A nanobody against the transcriptional regulator MraZ

The target is the transcriptional regulator MraZ from Chloroflexota, or possibly one domain of it. The site is largely helical, mixing small and aliphatic side chains with acidic ones, and extends onto neighbouring strands and loops.

Target sequence: MYFFGTFEHSIDERGRLAIPARYRTAFVDGGVIRPGPEGGLELYTNAGFDSQFSTRLTEATGNDSPEARRLRRGFMSVAYPVELDKQGRILIDRPLRESAMLTGKILIIGCGDYLELWHPDRWAEELARIADLQVQTGQE

Starting nanobody: QVQLVETGGGLVQPGGSLRLSCTASGFTSDYNAMTWYRQAPGKQRELVAVIATESGYTNYTDSVRGRFTISRDNTKNMVYLQMNSLKPEDTAVYYCNVLLSGSWGQGTQVTVSS

This is the structural model for those sequences.
């Protein structure tokens, strides 16, 4: 399943966020959430997360080398399971939502293999970086 | 194909104001952002301002922050750039763009000189 589009949802004071209705079936068995490198959160299906881990492990040197173990720790130690409740919402723990400044209105972004969760101001900054990249690469 | 038409440019004195308008039409779908860029003679086209279509949140290049305001009229598929406190350094052809559409209009000339 590919994730597309931009959705404006609200996260409540307890940290619950509704998943877009069109994507809820992808998360009926749960998912995995982790911080992304640009300040949003990344939300994966379980299968999507397994695929991302498998890809990163394949790039590691050696079967059980120190580098492979370090990459595994760096990837996995900040990833946490999530489950849908009866209303199609996930609970995001306070440290994670604070790290991405998630409160009130937030944007859920389709990124192909996964979803991203963004504060709207940070997303506007990211859109500006995308727009700037468009002219730096000579795209017209 | 997205078609873009920029209007509202002109000659203005330093410290003056102009309002640019842009109509986007054609083979349109939901856009994630609309943008203004500018290109001064002999220079690369540079970003000026961005407005996210879903949230309405905005961002600006540092040289125009606080002086320029991007806004949008969803009902008319139009985007605007209000330019205040204009400086000679703002002289350029201004282009609107639908982010990553690959389409550009002819632009509108803004000239700030005394």
């Amino acid at each position: 399943m590919y994730f597309f589009g931009t959705f404006e949802h609200s996260i409540d004071e307890r940290g619950r966020l509704a998943i877009p209705a069109r994507y809820r079936t992808a998360f009926v068995d749960g998912g995995v959430i982790r911080p992304g490198p640009e300040g949003g959160l990344e939300l994966y299906t379980n299968a999507g997360f397994d695929s991302q881990f498998s890809t990163r492990l394949t790039e590691a040197t050696g079967n059980d080398s120190p580098e492979a173990r370090r990459l595994r720790r760096g990837f996995m130690s900040v990833a946490y399971p999530v489950e849908l409740d009866k209303q199609g919402r996930i609970l995001i723990d306070r440290p994670l939502r604070e790290s991405a400044m998630l409160t009130g209105k937030i944007l859920i972004i389709g990124c192909g293999d996964y979803l991203e969760l963004w504060h709207p101001d940070r997303w506007a900054e990211e859109l500006a970086r995308i727009a700037d990249l468009q002219v730096q690469t000579g795209q017209e | 194909q997205v078609q873009l038409v920029e209007t509202g440019g002109g000659l203005v004195q330093p410290g003056g104001s102009l309002r640019l308008s842009c109509t986007a039409s054609g083979f349109t779908s939901d856009y994630n952002a609309m943008t203004w860029y500018r290109q001064a003679p002999g220079k690369q086209r540079e970003l000026v301002a961005v407005i996210a279509t879903e949230s309405g949140y905005t961002n600006y290049t540092d040289s125009v922050r606080g002086r320029f305001t991007i806004s949008r009229d969803n009902t008319k598929n139009m985007v605007y750039l209000q330019m205040n406190s204009l400086k000679p350094e703002d002289t350029a052809v201004y282009y609107c763009n639908v982010l990553l559409s690959g389409s550009w209009g002819q632009g509108t000339q803004v000239t700030v000189s005394s």

Numbering runs sequentially along each chain and follows no antibody scheme. All structures and binding changes here are computed predictions, not laboratory measurements.

At the outset, binder Ala33, Val50 and Leu99 cover target Leu127, Ala128, Ile130 and Ala131. Binder Tyr37, Asn97 and the Leu100 backbone hydrogen-bond to target Gln134. Each mutant is made from, and compared with, the incumbent, the best design so far.

1. The modeled complex suggests that methionine in place of Asn32, with arginine in place of Val50, loosens binding. Val50 rests on target Ala128, where a long, charged side chain may fit poorly, but the mutant cannot be placed reliably enough to tell.

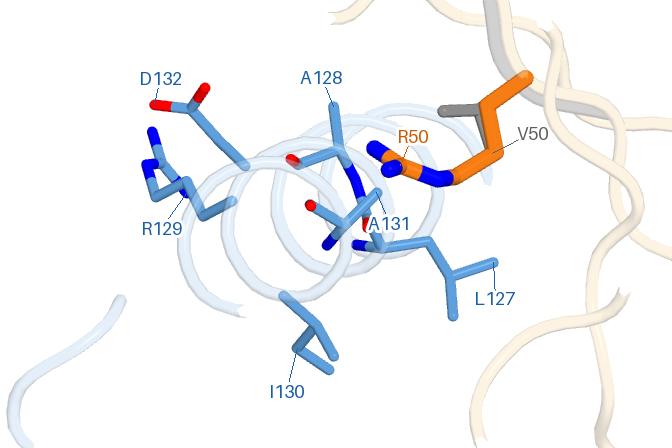
Arginine (new, orange) in place of Val50 (old, gray), overlaid on the earlier pose, with target Leu127 through Asp132 in blue. The close-ups each come from a single predicted structure, whose polar contacts are dashed; a bond that most other predictions lack is treated as absent in the text.

2. With glutamine in place of Val50 and serines in place of Ala52 and Gly102, the binder is expected to lose affinity. Its position becomes uncertain. A polar group may again be unwelcome beside target Ala128; the other two original residues only graze the target.

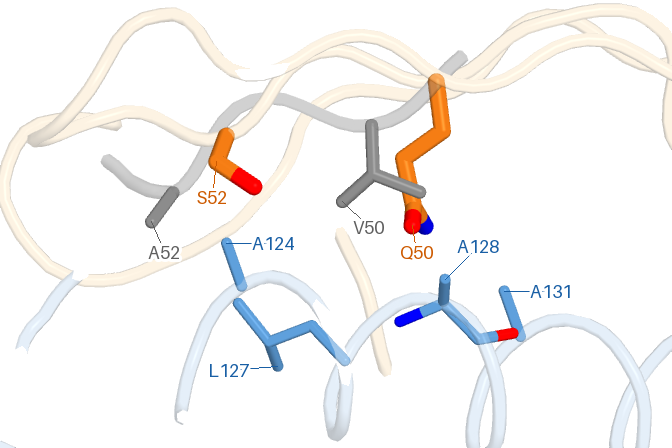
Glutamine in place of Val50 and serine in place of Ala52, near target Leu127 and Ala128.

3. For lysine in place of Asn59, isoleucine in place of Leu99 and tyrosine in place of Leu100, the predicted verdict is an impaired binder. Both leucines originally meet target Ile130, while Asn59 meets target Glu125 and Ala128. No dependable complex emerges to show which disturbance matters.

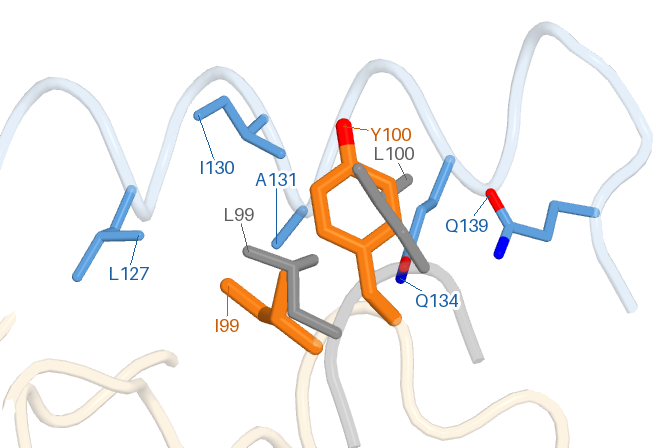
Isoleucine in place of Leu99 and tyrosine in place of Leu100, near target Ile130, Ala131 and Gln134.

4. A mutant with serine in place of Glu54, histidine in place of Tyr57, aspartate in place of Asn97 and valine in place of Leu100 is predicted to associate less readily. The replaced residues span the site, from target Thr6 to Gln134, and their successors' contacts are unresolved.

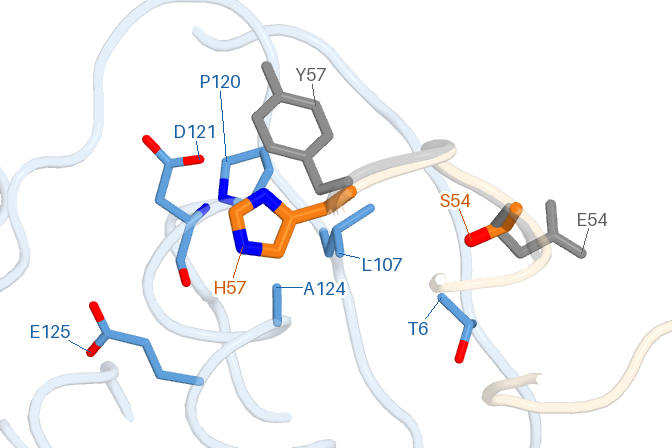
Histidine in place of Tyr57 and serine in place of Glu54, overlaid on the earlier pose near target Thr6, Pro120 and Asp121.

5. Per the model, arginine in place of Asn32 probably lowers affinity. This CDR1 asparagine only brushes target Leu127, and the mutant has no trustworthy placement, so the contacts do not explain the loss.

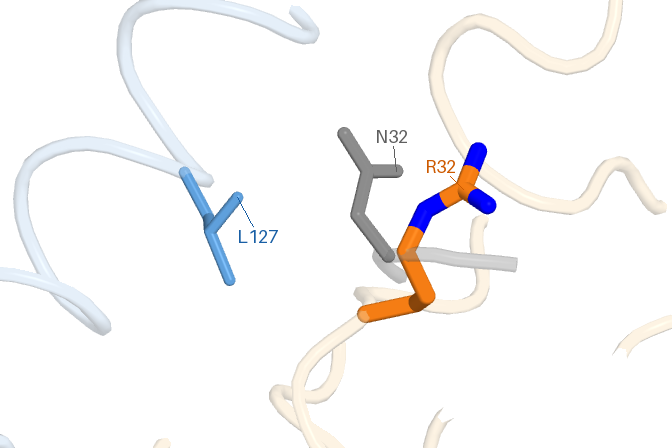
Arginine in place of Asn32, with target Leu127.

6. The modeled complex suggests that isoleucine in place of Thr35, with aspartate in place of Ala52, tightens binding. Two glancing contacts become firmer: Ile35 in CDR1 settles on target Ala131, and Asp52 in CDR2 on target Leu127. Binder Leu47 and Leu100 lose packing against target Ala131 and Gln134, respectively. The larger side chains plausibly fill space along the helix, though neither can be credited alone. Both are carried forward.

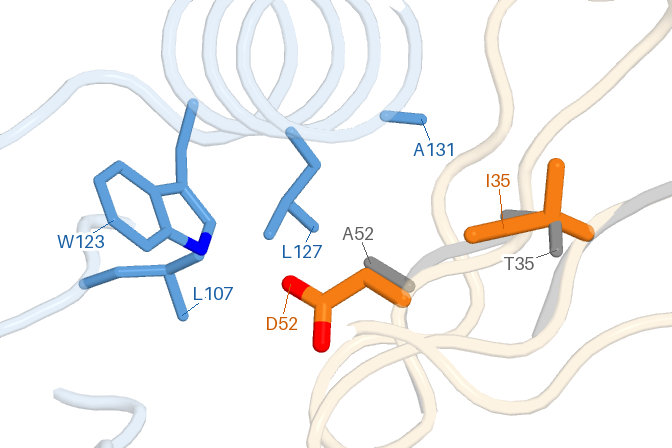
Aspartate in place of Ala52 and isoleucine in place of Thr35, near target Trp123, Leu127 and Ala131.

7. With lysine in place of Tyr57, the binder is expected to gain affinity. This CDR2 position keeps its packing against target Pro120 and Asp121 and adds a salt bridge to the aspartate. That charge pairing, unavailable to tyrosine, is the likely reason, and the mutant becomes the incumbent.

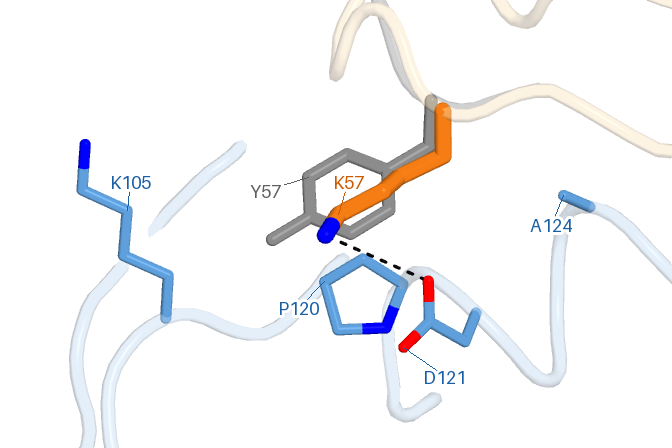
Lysine in place of Tyr57, near target Pro120 and Asp121.

8. For leucine in place of Asn59 and alanine in place of Leu99, the predicted verdict is a severely impaired binder, with no clear binding geometry. Alanine may be too short to cover target Ile130 and Ala131, and leucine may suit target Glu125 less well than a polar amide does.

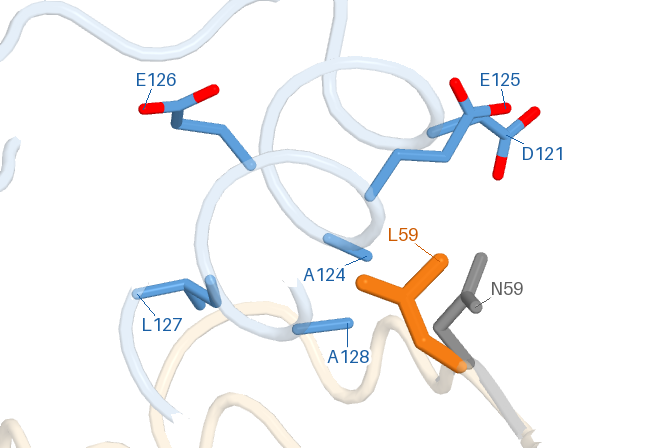
Leucine in place of Asn59, overlaid on the earlier pose near target Ala124, Glu125 and Ala128.

9. A mutant with glutamate in place of Asp52, valine in place of Leu99 and methionine in place of Leu100 is predicted to associate far less readily. The originals touch target Leu127, Ile130, Ala131 and Gln134; the new contacts are uncertain. Each substitution preserves chemical class, which suggests that length and shape matter.

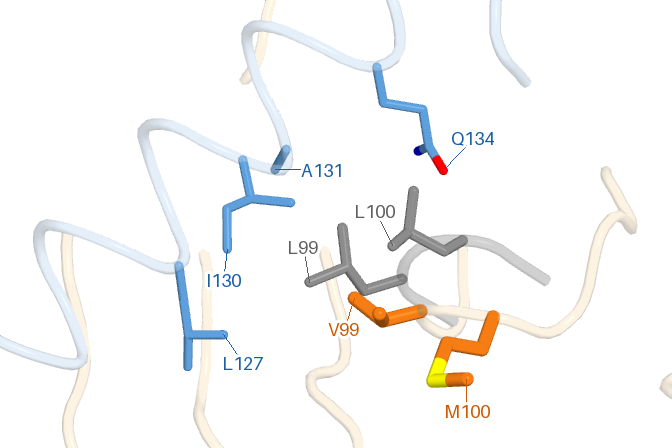
Methionine in place of Leu100 and valine in place of Leu99, overlaid on the earlier pose near target Ile130 and Gln134.

10. Per the model, arginine in place of Lys57 probably leaves affinity about the same. Arginine also lies against target Pro120 and forms a salt bridge with Asp121, so either positive group appears to serve. The incumbent keeps lysine.

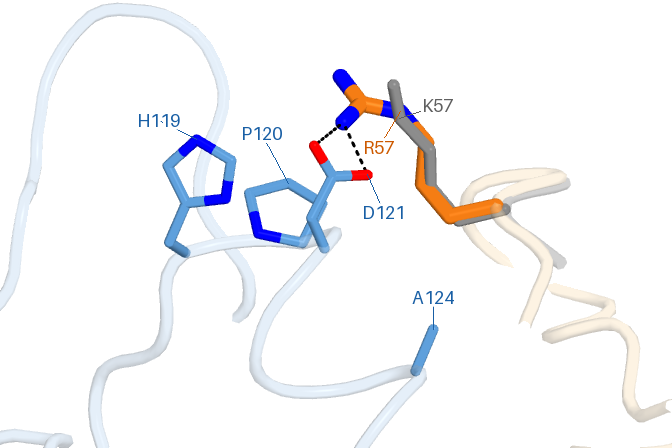
Arginine in place of Lys57, near target Pro120 and Asp121.

11. The modeled complex suggests that phenylalanine in place of Glu54 leaves binding essentially unchanged. The ring retains contact with target Thr6 and Glu8 and adds Phe7 and Leu107, but forfeits a hydrogen bond to the Glu8 backbone. Broader packing on the strands seems to offset the lost bond, and the incumbent stands.

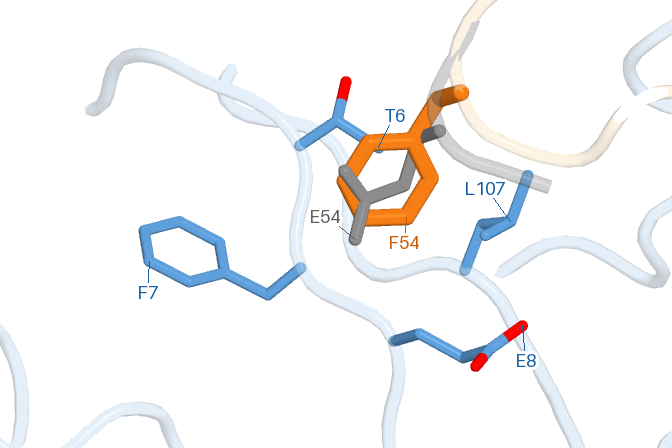
Phenylalanine in place of Glu54, with target Thr6, Phe7, Glu8 and Leu107.

12. With arginine in place of Lys57 and phenylalanine in place of Leu99, the binder is expected to lose affinity. Arginine keeps the salt bridge and is neutral alone, which implicates phenylalanine. The ring stays on target Ile130 but trades Ala131 for Leu127. Binder Ala33 loses that leucine, and binder Tyr37 and Asn97 lose their hydrogen bonds to target Gln134, as though the added bulk unseats them.

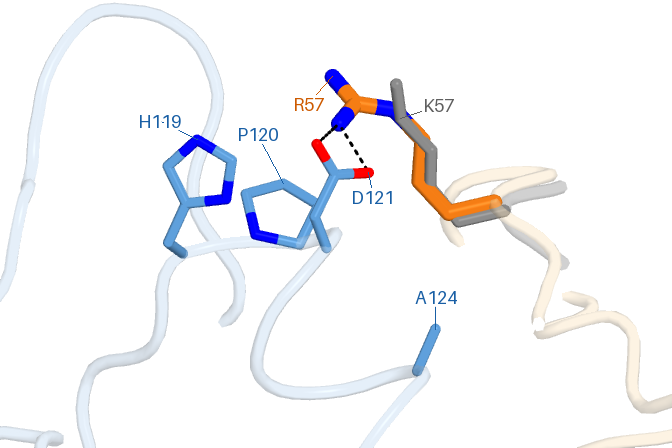
Arginine in place of Lys57, with target His119, Pro120, Asp121 and Ala124.

13. For histidine in place of Ile35 and isoleucine in place of Asn59, the predicted verdict is a greatly impaired binder that cannot be docked with confidence. A polar ring facing target Ala131 and a branched hydrocarbon facing target Glu125 are both plausible mismatches.

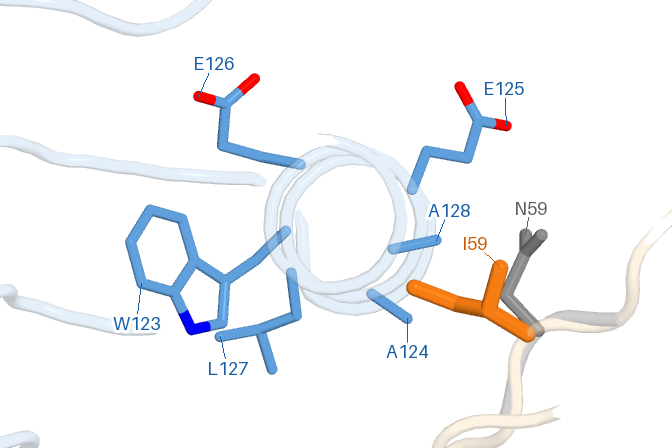
Isoleucine in place of Asn59, overlaid on the earlier pose near target Ala124, Glu125 and Ala128.

14. A mutant with valine in place of Ala33 and asparagine in place of Leu99 is predicted to associate much less readily. Its arrangement is unresolved, but valine may crowd target Leu127, and an amide probably replaces leucine poorly against nonpolar target Ile130 and Ala131.

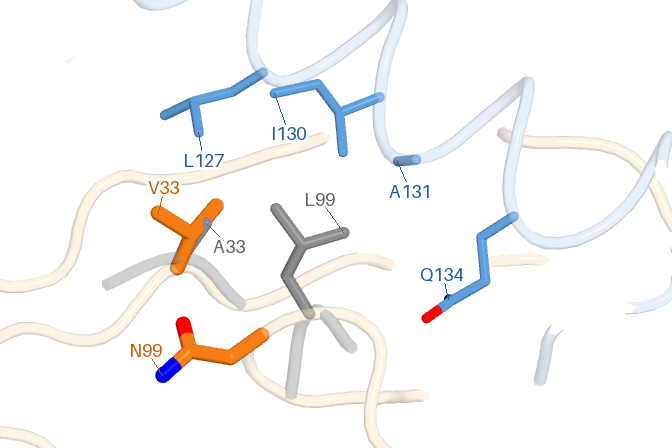
Asparagine in place of Leu99 and valine in place of Ala33, overlaid on the earlier pose near target Leu127 and Ile130.

15. Per the model, combining arginine in place of Asn32, phenylalanine in place of Glu54, asparagine in place of Ser55 and arginine in place of Lys57 probably boosts affinity. Whereas Asn32 has no stable partner, Arg32 hydrogen-bonds to target Thr6 and lies against target Trp123. Phe54 spreads over the strands and Arg57 keeps the salt bridge, while Asn55 loosens its predecessor's contact with target Leu107 and binder Ala33 leaves target Leu127. Phe54 and Arg57 are neutral singly, and Arg32 alone harms the starting design, so the benefit appears to depend on context. All four are carried forward.

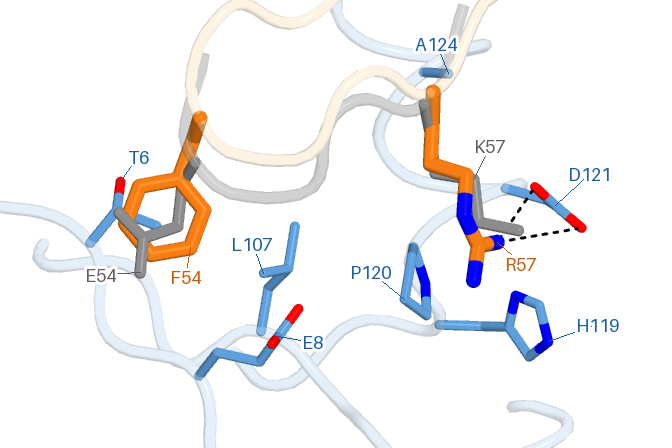
Phenylalanine in place of Glu54 and arginine in place of Lys57, near target Thr6, Leu107 and Asp121.

16. The modeled complex suggests that alanine in place of Thr58, serine in place of Asn59 and glycine in place of Ser101 together tighten binding. Ser59 retains target Ala124 and Glu125 but releases Ala128; the other two positions remain marginal. Binder Arg32 now reaches target Leu127, and the binder's Val98 backbone replaces Asn97 in bonding to target Gln134. Smaller side chains may let the loops reseat, and this mutant becomes the incumbent.

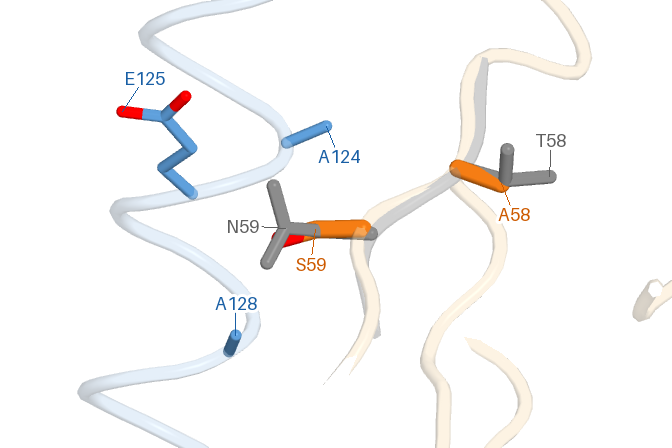
Serine in place of Asn59 and alanine in place of Thr58, near target Ala124, Glu125 and Ala128.

17. With glutamate in place of Asp52, serine in place of Phe54, methionine in place of Leu99 and serine in place of Gly102, the binder is expected to show a large loss in affinity. The substitutions alter side chains lying on the target's strands and on its Leu127, Ile130 and Ala131. No reliable structure is available to apportion the loss.

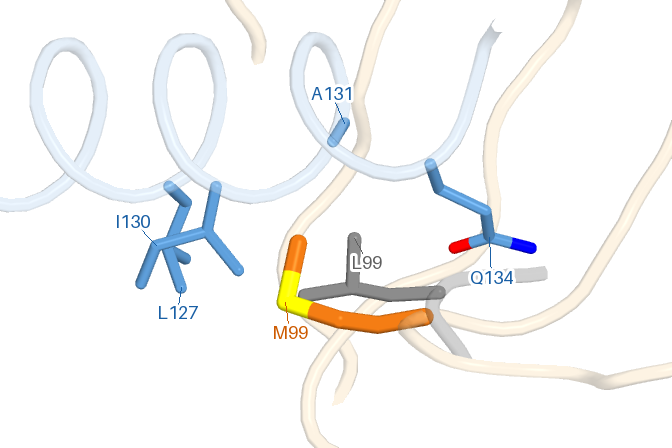
Methionine in place of Leu99, near target Ile130 and Ala131.

18. For isoleucine in place of Arg32, lysine in place of Ser59, alanine in place of Val98 and tyrosine in place of Leu100, the predicted verdict is a severely impaired binder. Ile32 keeps target Leu127 but loses Thr6 and Trp123, and Ala98 lacks the backbone bond to target Gln134. Lys59 touches the same residues as serine. New packing, including Tyr100 on target Ile130, apparently fails to compensate.

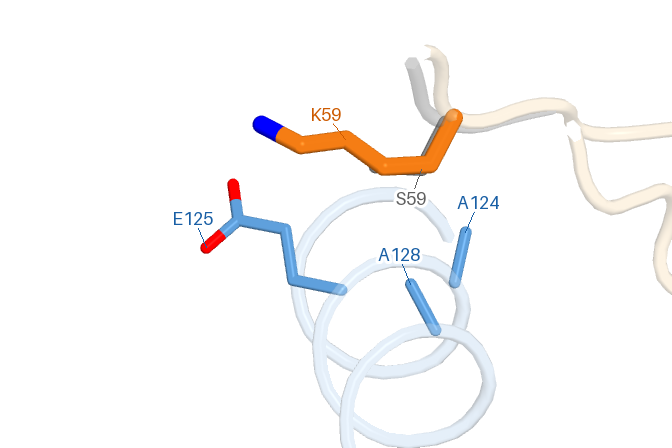
Lysine in place of Ser59, near target Ala124, Glu125 and Ala128.

The best design is mutant 16, predicted to bind far better than the start: QVQLVETGGGLVQPGGSLRLSCTASGFTSDYRAMIWYRQAPGKQRELVAVIDTFNGRASYTDSVRGRFTISRDNTKNMVYLQMNSLKPEDTAVYYCNVLLGGSWGQGTQVTVSS

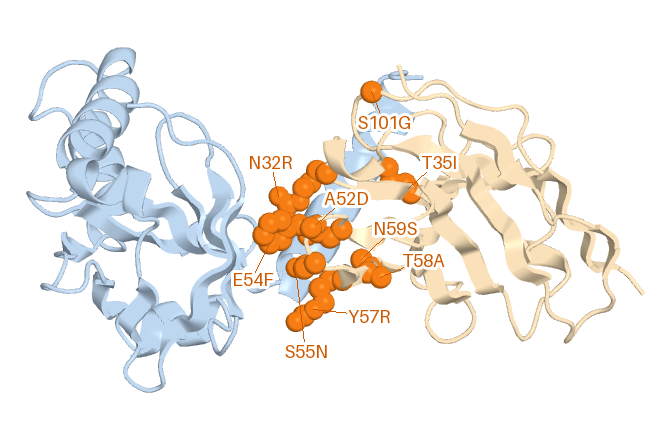
The final complex, with the target pale blue, the binder pale orange and side chains that differ from the start as orange spheres.

The predictions favor close, mostly aliphatic coverage of target Leu127, Ala128, Ile130 and Ala131, supplied by binder Ile35, Leu47, Val50 and Leu99 alongside the short Asp52. Target Gln134 takes hydrogen bonds from binder Tyr37 and the CDR3 backbone, while binder Tyr37 and Trp104 cover target Val135.

The clearest single preference is a positive charge at binder position 57, opposite target Asp121. In combination, the predictions also favor binder Arg32 reaching target Thr6 and Trp123, binder Phe54 on the strands, and a small polar side chain at binder position 59.

They disfavor an aromatic ring at binder position 99, and every other replacement of that leucine also occurs in a poorer mutant. Polar residues at binder positions 35 and 50 that outsize the favored ones, glutamate at 52, bulky residues at 59 and changes at 100 likewise warrant caution, although none is tested alone.